# Mutating a minibinder against archaeal V-type ATPase subunit F

A lone threonine sat among the hydrophobic strand residues of the binding site on archaeal V-type H+-transporting ATPase subunit F, the target of an 87-residue helical minibinder. All structures and binding effects described here came from prediction, not measurement.

Target sequence: MMKICVLGREEFCTGFRLAGITKVQEVQDQPDFSILHDPEVGILILDEDVFLELPEYRRFELENMVMPTIVVLSTRDSQENLRKMIIQSIGVDLWEKN

Starting binder: SRLSPEILAALLENLQIAFDELVDRGGIRKAAIAAKIMFFVADMPPEEAEREAREIMELAGFSEEEQEIVLRALRRYLEERERIENQ

Predicted complex (target, then binder):
Amino acid sequence: MMKICVLGREEFCTGFRLAGITKVQEVQDQPDFSILHDPEVGILILDEDVFLELPEYRRFELENMVMPTIVVLSTRDSQENLRKMIIQSIGVDLWEKN
Amino acid sequence: SRLSPEILAALLENLQIAFDELVDRGGIRKAAIAAKIMFFVADMPPEEAEREAREIMELAGFSEEEQEIVLRALRRYLEERERIENQ
């Protein structure tokens, strides 16, 4: 069974802890991505605020990962980065044209 | 808008079920797409959530069986969300 892991700022992490997730890393400065090597982690939920501060090469790497599955989430109303990741996962531009 | 912790817990539980079942039947790529779909539609009205999920899965080449795995999990989540919101 695959585990869900969360990487984010304090408020983001608090929400997931209250929802029952135990594998949570609160990021103050630089995230520790060693959890990407844990074979039990199937899904990494990543705070958009942390994601956007990453170097471009790291953002690219995360956007193209399949395992673990990286889900970038915003605490705001828009899930713009998640939409982008879905489009990339499909591998075609047809979603935007339809 | 932010999901309450109780609603978020319902989402994560049902997402986990769909993810695990799809890894077995449709492979890790489709499981990854399913997880992203469920987060993406999580705060949408029920009819919109199902419509958007179906559209994405059609574009991604999900079979009817694979779509039903995701849609069952999504419907369970939406029902739980409605119950929580009406408390």

Each mutant was made from the template, meaning the best design so far. Target residues are labelled as such, and all others belong to the binder.

## F39->E

Per the model, binding fell steeply after F39->E, and the mutation was discarded. In helix 2, F39 had rested against target I45, V71 and L73. The mutant could not be placed reliably, probably because this hydrophobic patch offered nothing to compensate for burying a charge.

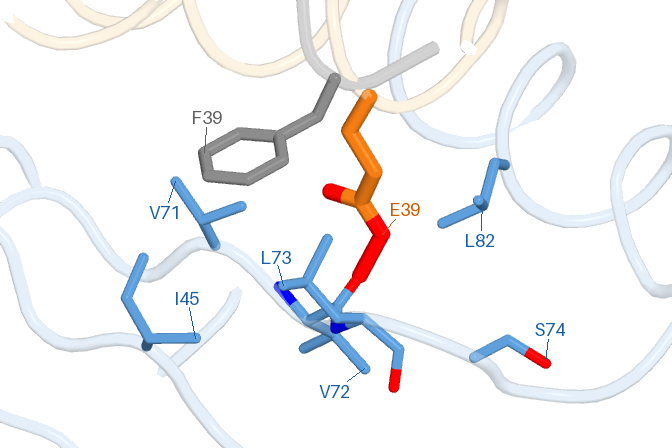
F39->E near target I45, V71 and L73, with the old side chain gray, the new one orange and target residues blue. The close-ups each come from a single predicted structure, whose polar contacts are dashed; the text follows the consensus of the predictions, so the two can differ.

## A32->S

Our calculations indicated that A32->S favored complex formation, so it entered the template. Serine preserved alanine's contact from helix 2 to target T69 and added a hydrogen bond to it. Pairing the hydroxyls plausibly outweighed the contacts lost by R29 and L59.

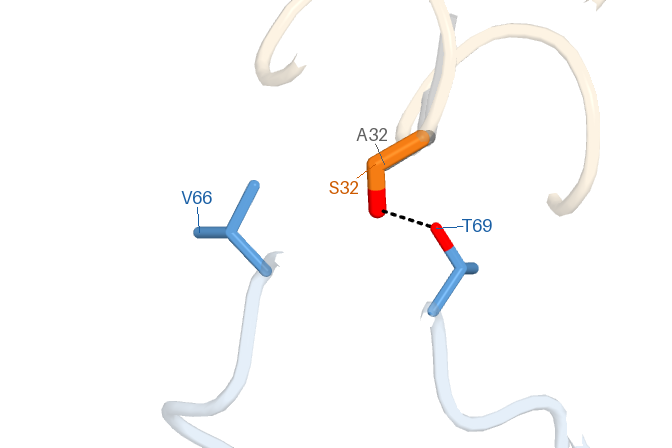
A32->S beside target V66 and T69.

## P5->A

Between the template and the P5->A mutant, neither was the clearly better predicted binder, and proline stayed. Both residues touched target L18 from the start of helix 1, suggesting that the ring was dispensable.

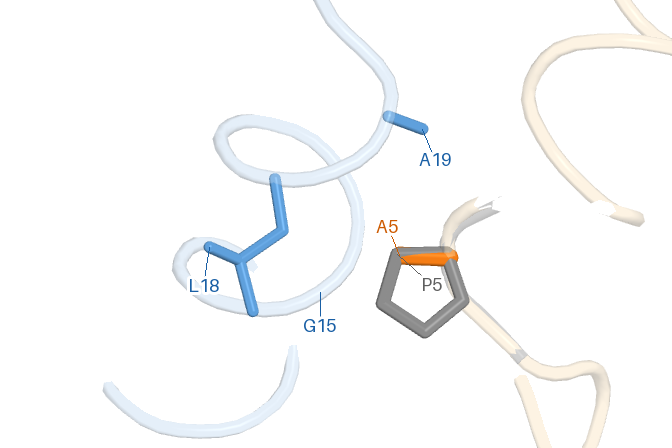
P5->A beside target G15, L18 and A19.

## F19->H and M38->F

As for F19->H with M38->F, the binder ended up with better predicted binding, and both were kept. In helix 1, F19 had contacted target M2 and I43. Histidine lay against target G42 and I43 and hydrogen-bonded to target T69, so a polar ring may have suited this spot. Position 38 made no lasting target contact either way, although an indirect contribution could not be excluded.

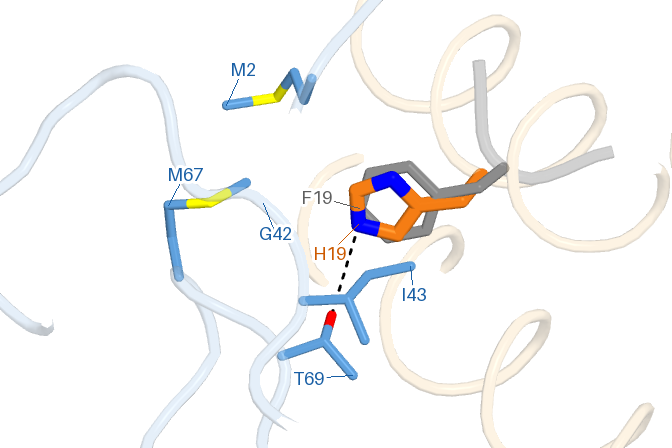
F19->H among target M2, G42, I43 and T69.

## A9->R and L12->N

Modelled binding moved neither up nor down after A9->R and L12->N, so the template stood. R9 added hydrogen bonds to the backbone of target L18 and A19. N12 kept leucine's contact with target I4 but lost target F16 and I21. The gain and loss along helix 1 may have cancelled.

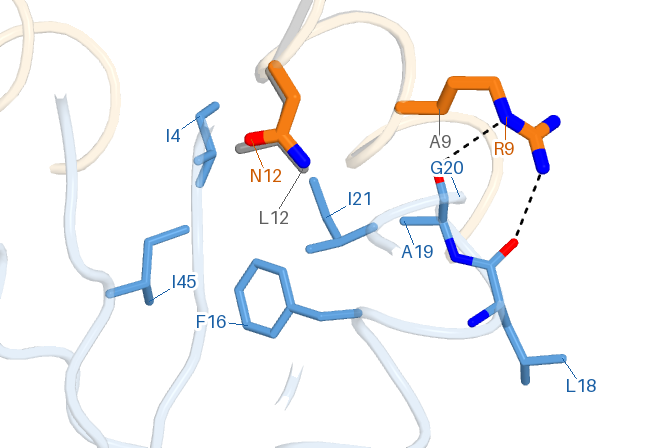
A9->R and L12->N near target I4, F16, L18, A19 and I21.

## L12->V, H19->I and F40->W

Our calculations indicated that L12->V, H19->I and F40->W together strongly disfavored binding, and none was kept. The shorter V12 reached only target I21, and I19 could not hydrogen-bond to target T69. W40 retained phenylalanine's partners and added target Q79. The helix 1 losses offered a likely explanation, but this mutant did not separate the three effects.

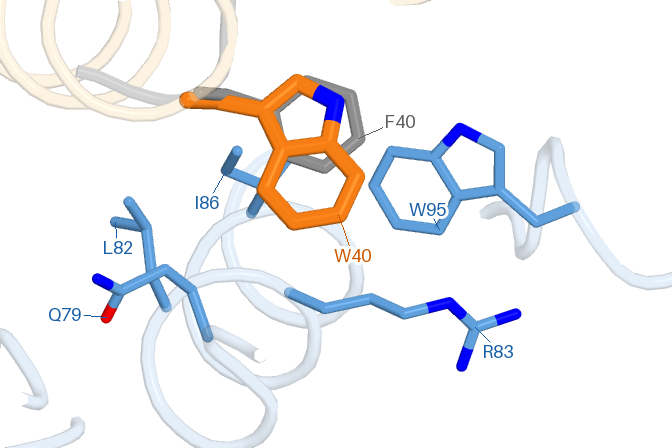
F40->W against target Q79, L82, R83, I86 and W95.

## L12->A, F39->I and I56->V

Of the template and the mutant carrying L12->A, F39->I and I56->V, the template was by far the better predicted binder. A12 only grazed target I4 and I21, I39 lost target I45 and L73, and V56 in helix 3 lost target W95. Shrinking three hydrophobic side chains probably left the interface underfilled.

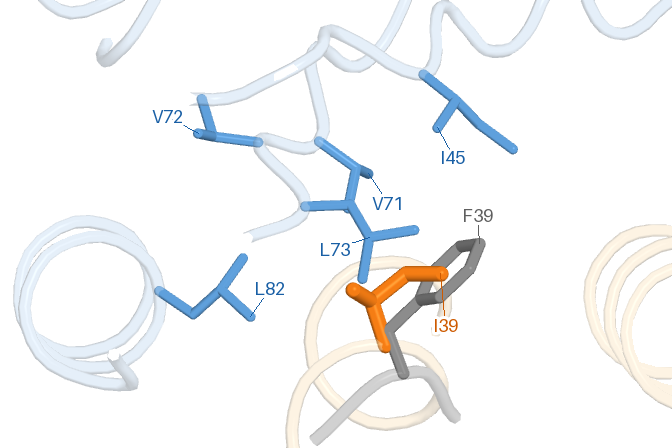
F39->I near target I45, V71, L73 and L82.

## D20->N, E55->K and L59->K

With D20->N, E55->K and L59->K, predicted binding ended up much as before, and the set was dropped. N20 traded a hydrogen bond to the backbone of target M2 for contact with target M1. Both lysines touched target L94, whereas L59 had met target I90 and W95 and E55 had lacked a regular partner. These exchanges appeared to balance.

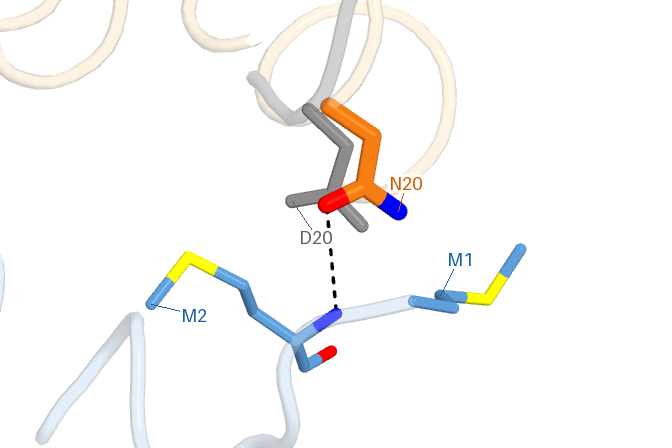
D20->N beside target M1 and M2.

## S32->L

Per the model, binding declined after S32->L, so serine remained. Leucine still touched target T69, and the contacts did not explain the decline. A bulky, wholly nonpolar group may have been a poor neighbor for the hydroxyl and backbone there.

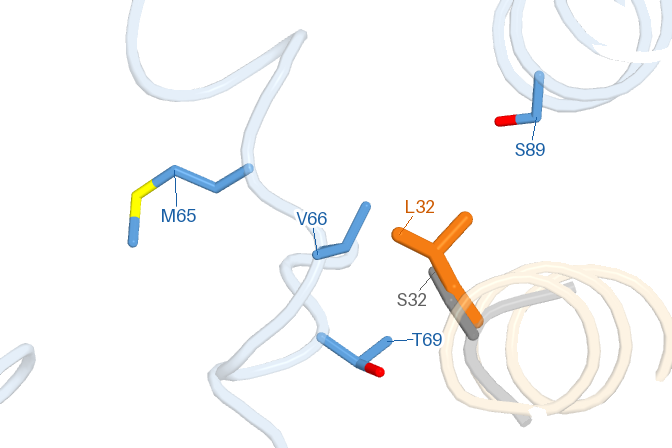
S32->L near target M65, V66, T69 and S89.

## S32->Q

Our calculations indicated that S32->Q was neutral toward complex formation, and it was not adopted. Glutamine maintained contact with target T69 and hydrogen-bonded to the backbone of target M65 and V66. Size alone therefore seemed unlikely to explain the leucine result.

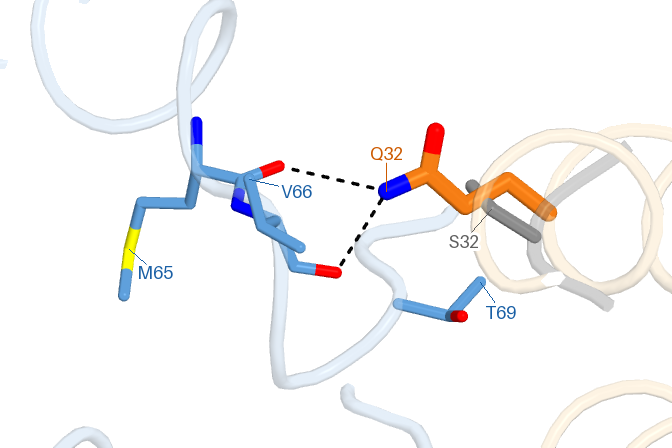
S32->Q beside target M65, V66 and T69.

## R2->Y, A9->K and S32->K

Between the template and the mutant with R2->Y, A9->K and S32->K, the prediction favored neither, so nothing changed. Position 2 stayed disengaged, and K9 touched target A19 as alanine had. K32 hydrogen-bonded to the backbone of target M65, V66 and P68, perhaps only repaying the cost of shedding its water.

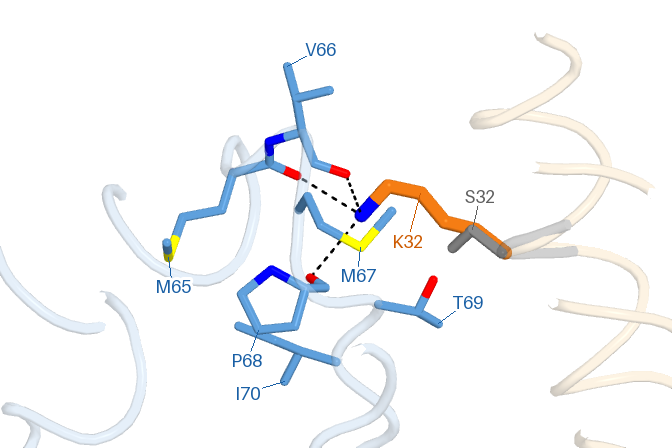
S32->K near target M65, V66, P68 and T69.

## D20->E, S32->E and I33->V

As for D20->E, S32->E and I33->V, the mutant was expected to bind about as well as the template, which was retained. E20 preserved the bond to the backbone of target M2, and E32 gained one to target S89. Possibly offsetting this, the smaller V33 lost target I90 and only brushed target S89.

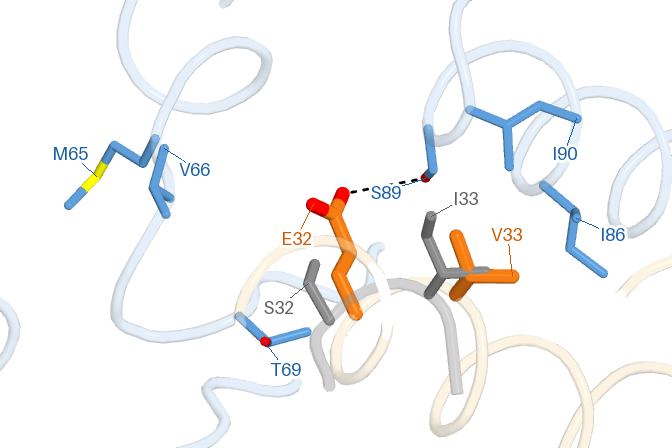
S32->E and I33->V near target T69, S89 and I90.

## Q16->L, L59->K and A60->T

Modelled binding rose after Q16->L, L59->K and A60->T, and all three joined the template. L16 gave up glutamine's hydrogen bond to the backbone of target M2 but nestled against target M1, M2 and I4, a sensible hydrophobic match. In helix 3, position 59 moved from target I90 and W95 to target V92 and E96, whose charge complemented lysine. Position 60 switched from target I90 to target V92. No single mutation could be credited.

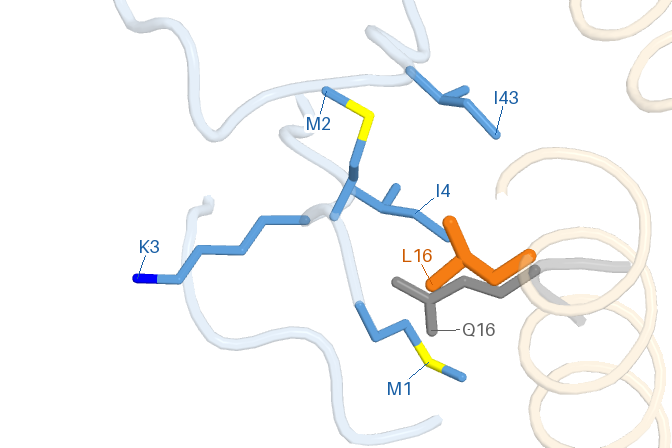
Q16->L among target M1, M2 and I4.

## D20->N, T60->G and R83->E

Our calculations indicated that D20->N, T60->G and R83->E disfavored complex formation, and they were rejected. N20 lost target M1 and the backbone bond to target M2. G60 lost target V92, and glycine may also have loosened helix 3. Binder position 83, in helix 4, had no consistent target contact in either form.

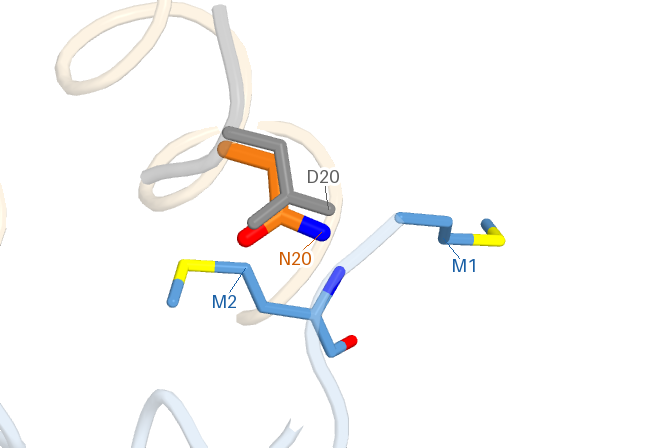
D20->N next to target M1 and M2.

## I28->P

Of the template and the I28->P mutant, neither was predicted to bind better, and isoleucine stayed. Both residues contacted target V66 and M67. Proline was probably tolerated because it sat near the start of helix 2, where backbone NH groups matter less.

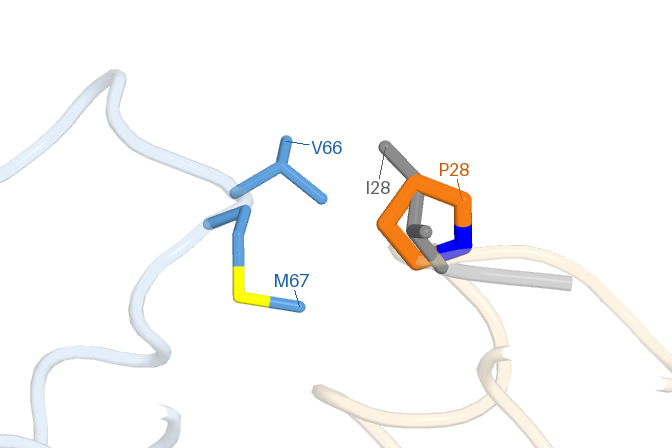
I28->P beside target V66 and M67.

## E55->K

After E55->K, computed binding ended up about the same, and glutamate was retained. Neither residue engaged the target steadily from helix 3, which likely explained why reversing the charge mattered so little.

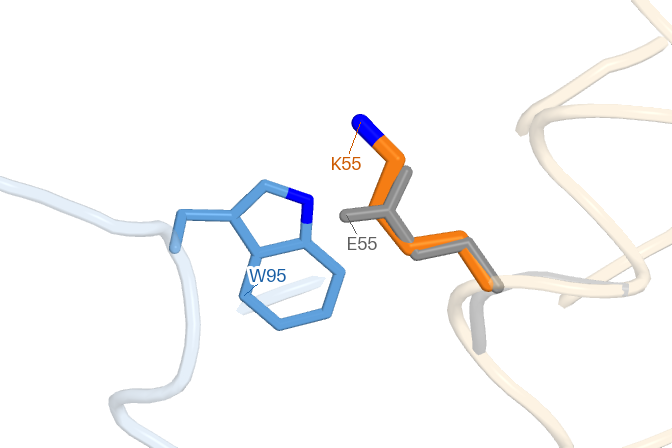
E55->K with target W95.

## H19->I

Per the model, binding dropped sharply after H19->I, so histidine stayed. Isoleucine kept target I43 but exchanged target G42 for target M2. The binder shifted, separating L16 from target M1 and loosening the packing of D20 on target M1 and M2. This template already lacked the hydrogen bond from H19 to target T69, so a poor fit of the branched side chain seemed a likelier cause than a lost bond.

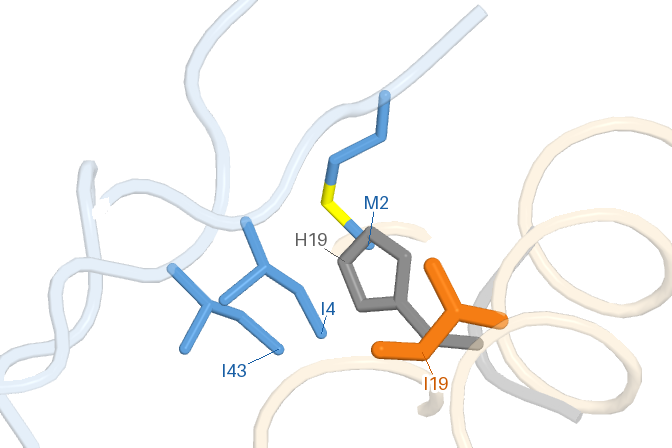
H19->I near target M2, I4 and I43, with the old binder superimposed on the new pose.

## The final design and what the target favored

The best design carried Q16->L, F19->H, A32->S, M38->F, L59->K and A60->T. It was predicted to bind far better than the start, with a confidently modelled interface.

Final binder: SRLSPEILAALLENLLIAHDELVDRGGIRKASIAAKIFFFVADMPPEEAEREAREIMEKTGFSEEEQEIVLRALRRYLEERERIENQ

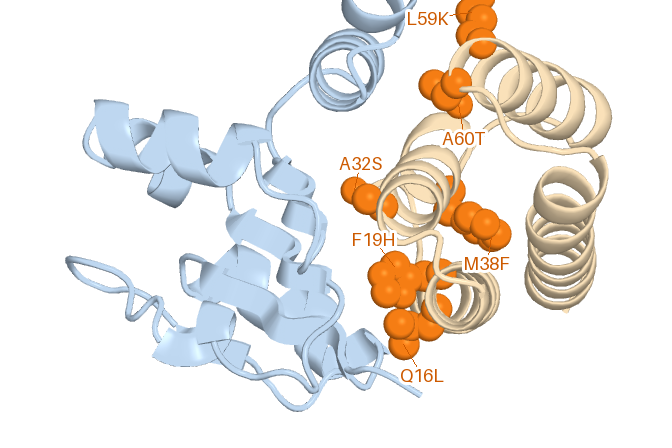
The final complex, with the target pale blue, the binder pale orange and side chains that differ from the start as orange spheres.

The predictions favored a hydrophobic center, with F39 on target I45, V71 and L73. Around it, L12 and L16 covered the target's N-terminal region, while F40 and I56 met its C-terminal helix. K59 and T60 lay against target V92, although their benefit, like that of L16, was seen only in combination.

Near target T69, the predictions favored polarity: histidine at 19 and serine at 32, where longer polar residues were tolerated. They argued against glutamate at 39, isoleucine at 19, leucine at 32, and shrinking several hydrophobic anchors together. Positions 5, 28 and 55 accepted the substitutions tried, and extra hydrogen bonds did not reliably improve predicted binding.